Designing a minibinder against the host-nuclease inhibitor protein Gam

The surface that this binder covers on the host-nuclease inhibitor protein Gam is mostly helical, with nonpolar side chains set among histidines and charged residues. The binder has 88 residues and meets this surface with its first two helices and a little of its third.

The target sequence is MNAYYIQDRLEAQSWARHYQQIAREEKEAELADDMEKGLPQHLFESLCIDHLQRHGASKKAITRAFDDDVEFQERMAEHIRYMVETIAHHQVDIDSEA

The starting binder is SLEEDIKEFYKEKIAEAKQYLPPSNVIILVKLNAEFIIELLEENIAAAEKEAKKGSKEAKEIVKALKEEIKLVKKVVKEAVKELEKEV

The predicted pose of the binder on its target:
């Protein structure tokens, strides 16, 4: 086996890993999208802020931000997406190990 | 007490989440929720500390209450995750 054959095999392995990573990322994105559509939105919102709205010293400030602050609303939506993407990534990792 | 209120809240939300998600995903959800809540509380502490430096006694009490709230959230979430891990 000469050096050109070994180098050609290494390049093929690199491309295979690249395509596998793309497929994994597509599967994660599809699962995250499905979770956002299929799960009740209030579940994620309530986990993010409901405790702070019901109890504690900050409840007035948090309630006002939730109701009236567009930047806070966007921040919460970004965190909800982060949560579903993290769960989707975890699920793909579990499926890959099977 | 506030601690008991937080415990009851997380028990309620975990039971609801388990209707849609397996325990391993509920653990992730609870941990990431706690990160968001603690970040918000820390930002409110920073804001209240600025007002406390101006001499506001009300702001000083708010800082104290928020710091205690963070400790309780961390404690309750740690215990809830530990219980959930038994189900994984």

All structures and changes in binding described here are computed, not measured. Each round mutates the best binder so far, called the parent, and is judged against it.

Does L72A raise, lower or preserve binding? It is predicted to preserve it. Binder position 72, on helix 3, makes no steady contact with Gam as either leucine or alanine, so the interface has little to lose. The starting design remains the parent.

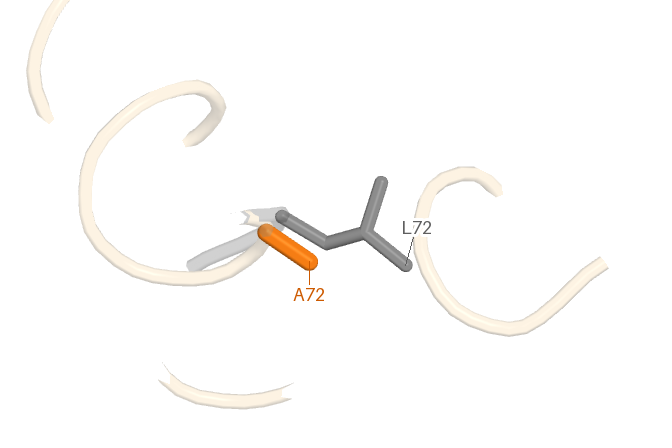
L72A is shown with the old side chain in gray and the new in orange; target residues, blue in close-ups, are too distant to appear here. In every panel, a dashed line is a polar contact in that particular model; the text follows the consensus of the predictions, so the two can differ.

How does the E16L variant bind compared with the parent? In the prediction, about as tightly. Leucine on helix 1 rests against Gam's Leu43, as the glutamate does, and binder Asn44 gains contact with Gam's Ser58. A greasier partner for that leucine brings no evident benefit, and the mutation is dropped.

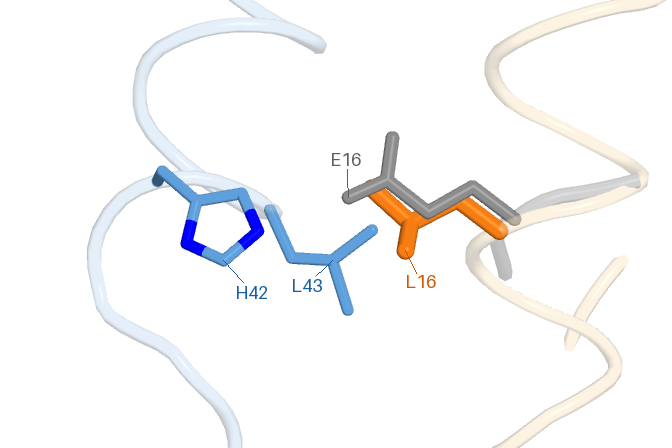
E16L is shown beside target His42 and Leu43.

Is E12K/I37A/E69A a gain, a loss or a wash? A predicted wash, so the parent stays. Binder position 12 loses its salt bridge to Gam's Arg54, position 37 trades Gam's Cys48 and Leu52 for Leu47, and position 69 gives up hydrogen bonds to Gam's His51 and Ala57 backbone. The pose shifts, and binder Lys13 now bonds to the target backbone at His42, Leu43 and Glu45 instead of to Ser46, which may offset the losses.

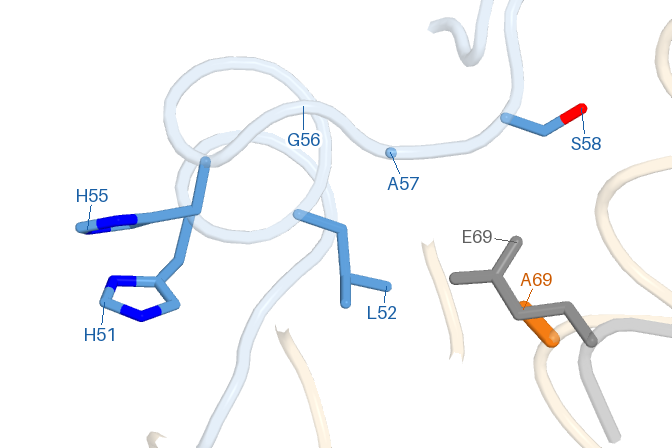
E69A is shown with target His51, Leu52 and the loop from His55 to Ser58.

Is binding enhanced by L29Q/L41A/N44Q? No, it is modelled as essentially unaltered, and the set is discarded. On binder helix 2, Gln29 keeps the leucine's contacts with Gam's Phe44, Leu47 and Met83, suggesting that this nonpolar patch tolerates a neutral amide. Binder Ala41 lets go of Gam's Leu52, while Gln44 settles against the target's Ser58 and Ile62. Binder Ser24 and Asn25 also gain hydrogen bonds to Gam's His90 and Gln91, respectively.

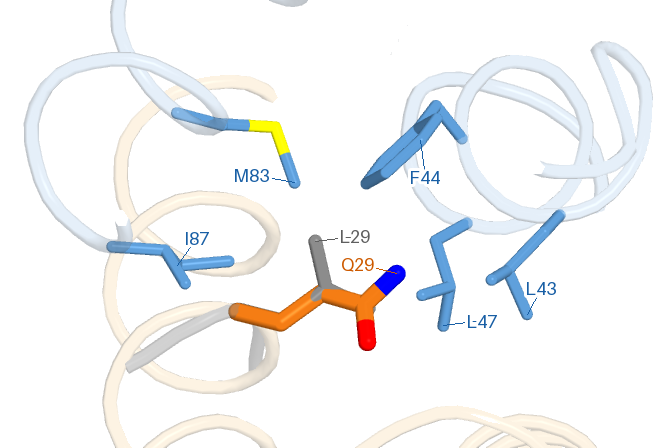
L29Q is shown among target residues including Phe44, Leu47 and Met83.

Does E16R strengthen, weaken or maintain binding? Computed binding is maintained, and the parent stands. The arginine only grazes Gam's His42, Leu43 and Ser46, whereas glutamate lies against Leu43. The sign of the charge here seems to matter little.

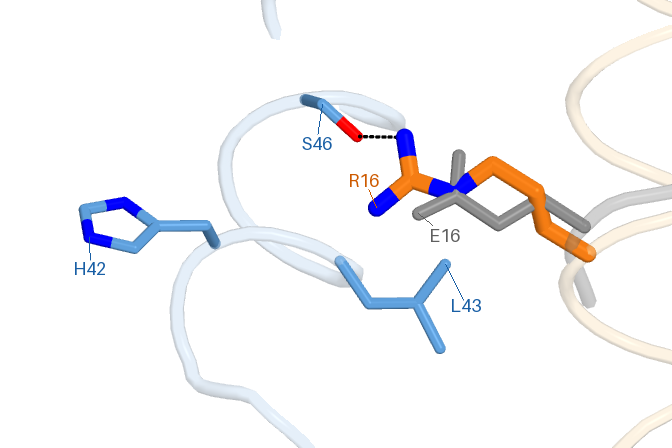
E16R is shown near target His42, Leu43 and Ser46.

How does L2F/I6V/L29R compare with the parent? It is predicted to bind far more weakly and is rejected. In the parent, Leu2 brushes Gam's His55 and Gly56, Ile6 leans on its His51, and Leu29 sits against its Phe44, Leu47 and Met83. The variant cannot be placed reliably, so its contacts are unknown. Burying arginine's charge in a nonpolar patch is a plausible cause, though this round does not isolate it.

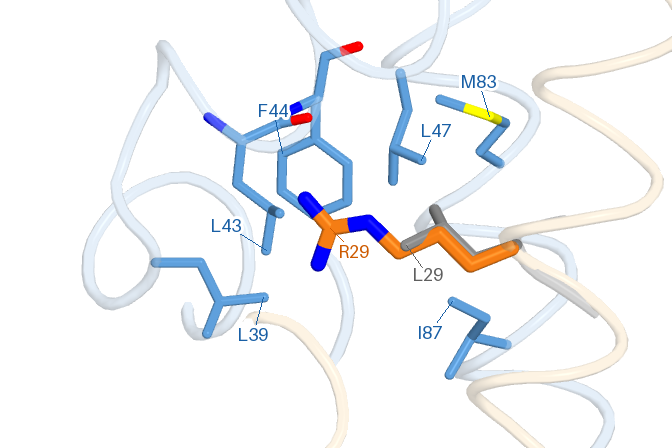
L29R is overlaid on the parent's pose, near target Phe44, Leu47, Met83 and Ile87.

What about E16V: gain, loss or wash? The calculation gives a wash, and glutamate stays. Valine touches the same target residue, Leu43, so a short, branched side chain apparently serves equally well.

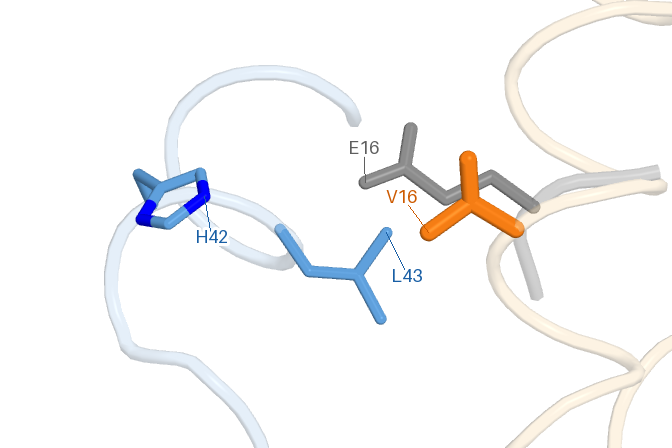
E16V is shown next to target His42 and Leu43.

Does K13L enhance binding? No, predicted binding hardly moves, and lysine is retained. Binder Lys13 forms a hydrogen bond with Gam's Ser46 and a salt bridge with its Asp50, but also lies near its like-charged Arg54. Leucine keeps only the contact with Gam's Leu47. Losing attraction and repulsion together may roughly balance out.

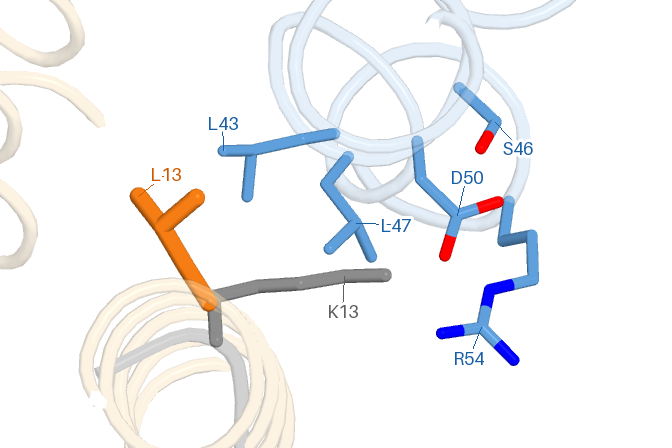
K13L is shown with target Leu43, Ser46, Leu47, Asp50 and Arg54.

Does N25H/I37V/V63I raise, lower or preserve binding? It raises predicted binding, and this variant becomes the parent. Binder His25 keeps the asparagine's contact with Gam's Ile87 and adds packing and a hydrogen bond to its Gln91. Binder Val37 holds on to Gam's Leu52 but leaves its Cys48, whose backbone now bonds to binder Asn33. Binder position 63 has no steady target contact before or after. The new hydrogen bonds may help, but no single mutation can be credited.

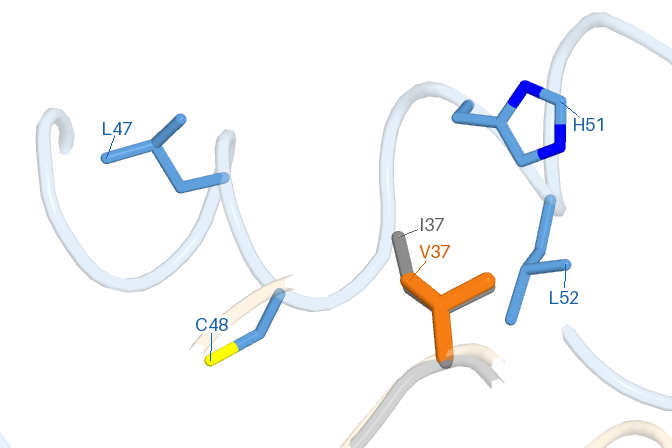
I37V is shown with target Leu47, Cys48, His51 and Leu52.

How tightly does the L29M variant bind relative to this parent? About equally, by prediction, so leucine stays. Methionine retains Gam's Phe44 and Leu47 as neighbours but loses its Met83. A flexible nonpolar chain appears to be an adequate substitute.

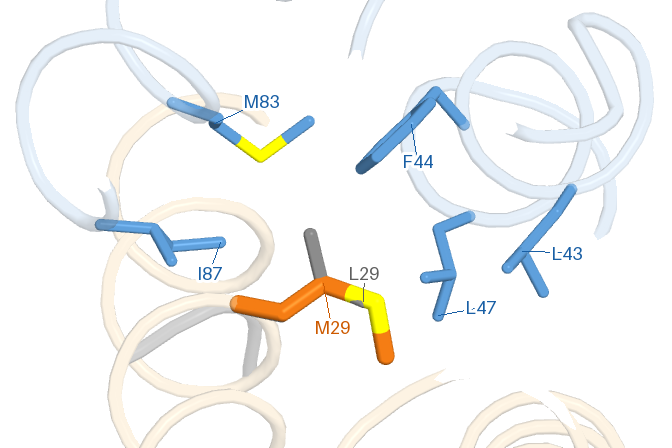
L29M is shown amid target Leu43, Phe44, Leu47, Met83 and Ile87.

Is F36I a gain, a loss or a wash? A predicted loss, and phenylalanine is kept. The ring of binder Phe36, on helix 2, lies against Gam's Cys48, Met76 and His79. Isoleucine keeps the latter two but exchanges Cys48 for Met83. A broad, flat ring probably spans the gap between these target helices better than a short, branched chain.

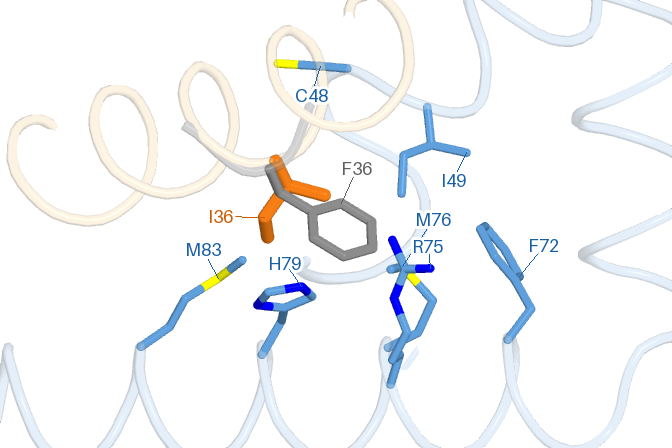
F36I is shown among target residues including Cys48, Met76, His79 and Met83.

Is binding improved by L40Y? No, it is computed to be much the same, and the parent holds. Tyrosine meets Gam's Leu52 and Phe72 just as leucine does, so the site can accommodate a ring. Elsewhere, binder Glu39 loses its salt bridge to Gam's Arg75 and binder Asn33 its bond to Gam's Cys48 backbone, at no clear net cost.

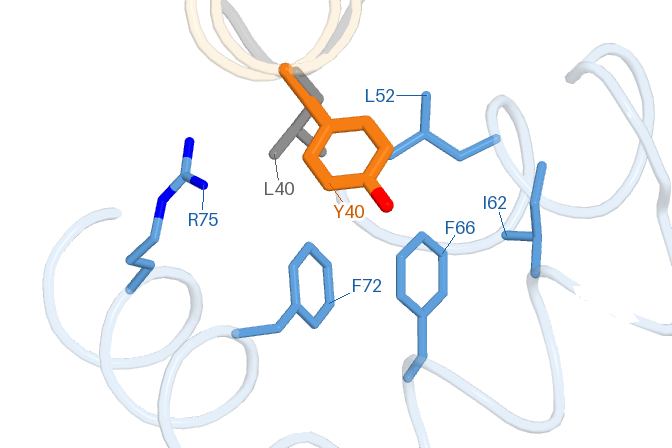
L40Y is shown with target Leu52, Ile62, Phe66, Phe72 and Arg75.

Does H25E increase, reduce or preserve binding? It is expected to preserve it, and histidine remains. Glutamate reproduces both the packing against Gam's Ile87 and Gln91 and the hydrogen bond to the latter. Reach and a polar tip may count for more here than charge.

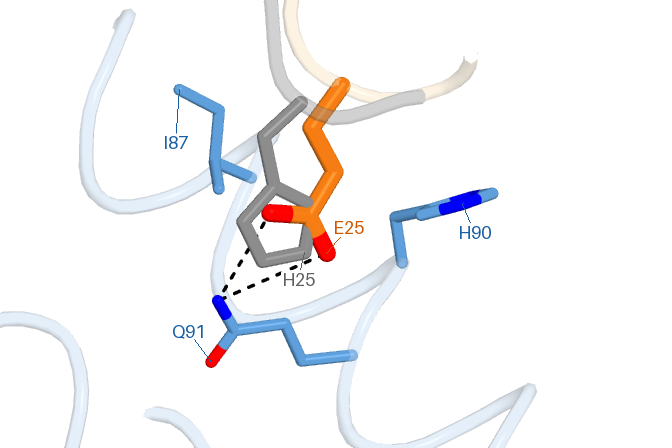
H25E is shown beside target Ile87, His90 and Gln91.

How does E16Y/L32Y/F36L fare against the parent? Its predicted binding is far weaker, and it is set aside. No trustworthy arrangement of the complex emerges. In the parent, Glu16 touches Gam's Leu43, while Leu32 fits against the target's Tyr82, Met83 and Thr86, a helical turn from binder Phe36. Since position 16 has been tolerant, crowding at 32 and loss of the ring at 36 are the likelier causes, but their effects cannot be separated.

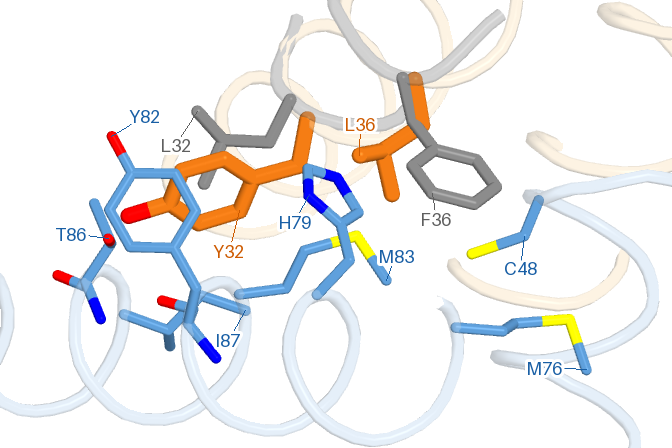
F36L and L32Y are overlaid on the parent's pose, near target Cys48, Met76, His79, Tyr82, Met83 and Thr86.

And D5I: gain, loss or wash? A wash in the model, so aspartate stays. Isoleucine, early in binder helix 1, still leans on Gam's His55 but cannot make the aspartate's hydrogen bond to it. That bond looks dispensable, or replaceable by nonpolar contact.

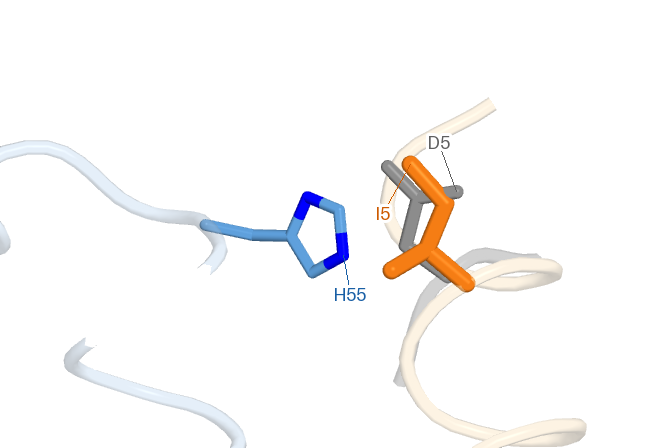
D5I is shown next to target His55.

Is binding enhanced by F9H? Yes, the prediction improves, and the mutation joins the parent. On binder helix 1, Phe9 rests against Gam's Asp50 and His51. Histidine instead contacts the target's Leu47 and His51 and forms a hydrogen bond to the Leu47 backbone. Binder Lys13 also ceases to lie close to Gam's Arg54. A smaller ring with polar atoms may better suit this partly polar stretch.

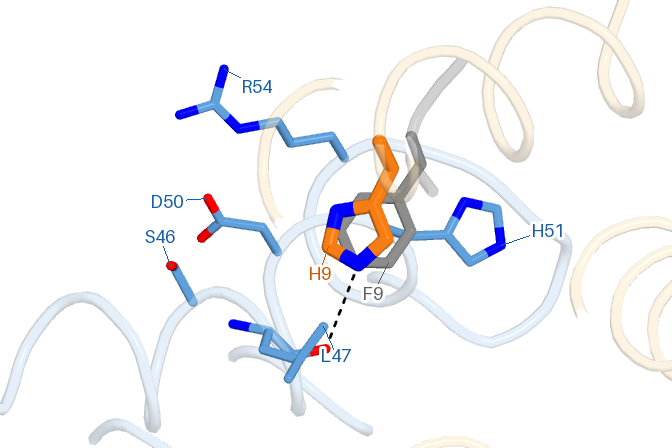
F9H is shown with target Ser46, Leu47, Asp50, His51 and Arg54.

Does N33G raise, lower or preserve binding? It raises computed binding and is carried forward. Binder Asn33 forms hydrogen bonds to the backbone of Gam's Leu47 and Cys48, whereas glycine scarcely reaches the target. Among other adjustments, binder Phe36 gains contact with Gam's Arg75, and binder Asn44 and Glu69 bond to Gam's Ser58 and Ala57 backbone, respectively. Glycine usually destabilizes a helix, but removing this side chain may let helix 2 seat more comfortably.

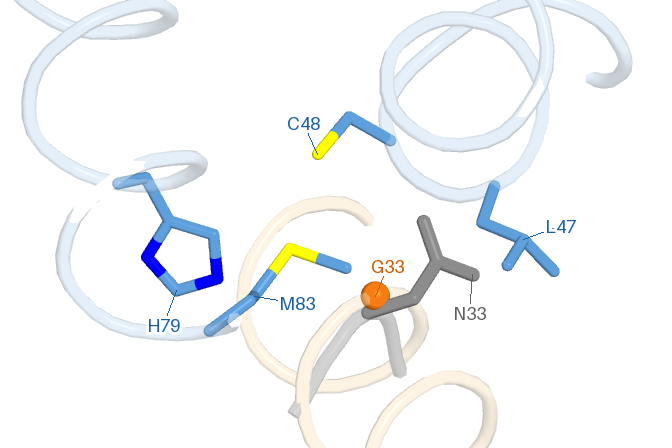
N33G is shown facing target Leu47, Cys48, His79 and Met83.

How does the L40V variant bind compared with the parent? More tightly, according to the prediction, and it becomes the parent. Valine touches the same target residues as leucine: Leu52, Ile62 and Phe72. Farther away, binder Lys13, Glu16 and Ser24 gain contacts with Gam's Asp50, His42 and His90, respectively, while binder His25 and Leu29 shed some packing. A subtle reseating is possible, but the local contacts do not explain the gain.

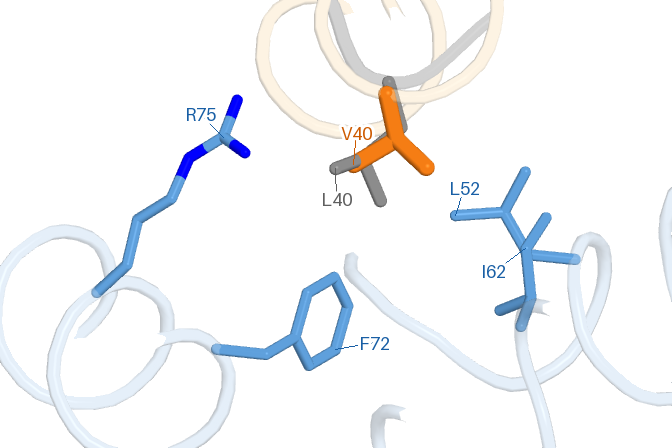
L40V is shown with target Leu52, Ile62, Phe72 and Arg75.

The best design overall carries F9H/N25H/N33G/I37V/L40V/V63I and is predicted to bind far better than the start, with a confidently modelled interface. Its sequence is SLEEDIKEHYKEKIAEAKQYLPPSHVIILVKLGAEFVIEVLEENIAAAEKEAKKGSKEAKEIIKALKEEIKLVKKVVKEAVKELEKEV

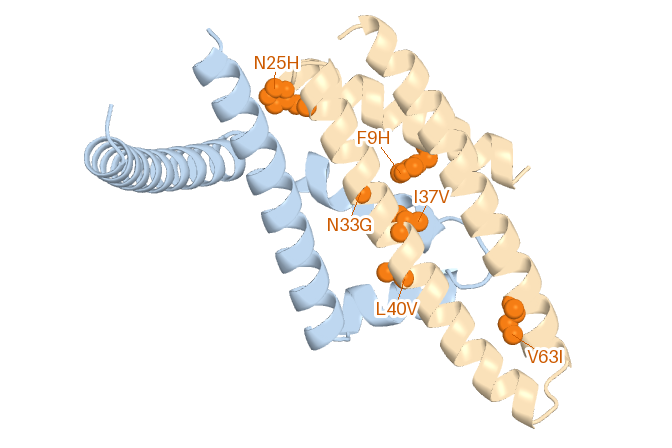
The final complex is shown with the target in pale blue, the binder in pale orange and the side chains that differ from the start as orange spheres.

Against Gam, the predictions favor an interface built on the largely nonpolar face of binder helix 2. Ile28, Leu29 and Leu32 of the binder cover the target patch around Phe44, Met83, Thr86 and Ile87, and binder position 36 does best with phenylalanine, reaching Gam's Cys48, Met76 and His79. Small residues suit the binder positions around that ring: glycine at 33 and valine at 40 each help individually, while valine at 37 arrives as part of a favorable set.

Around this core, the predictions favor polar partners. Histidine suits binder position 9, beside Gam's His51, although its hydrogen bond to the target backbone does not persist in the final model. Histidine or glutamate at binder position 25 can bond to Gam's Gln91, and binder Glu39 and Glu43 pair with Gam's Arg75. The substitutions tried singly at binder positions 5, 13, 16 and 72 make little difference. Isoleucine at 36 is best avoided, and arginine at 29, tyrosine at 32 and leucine at 36 deserve caution, though the evidence against those three comes only from combined mutations.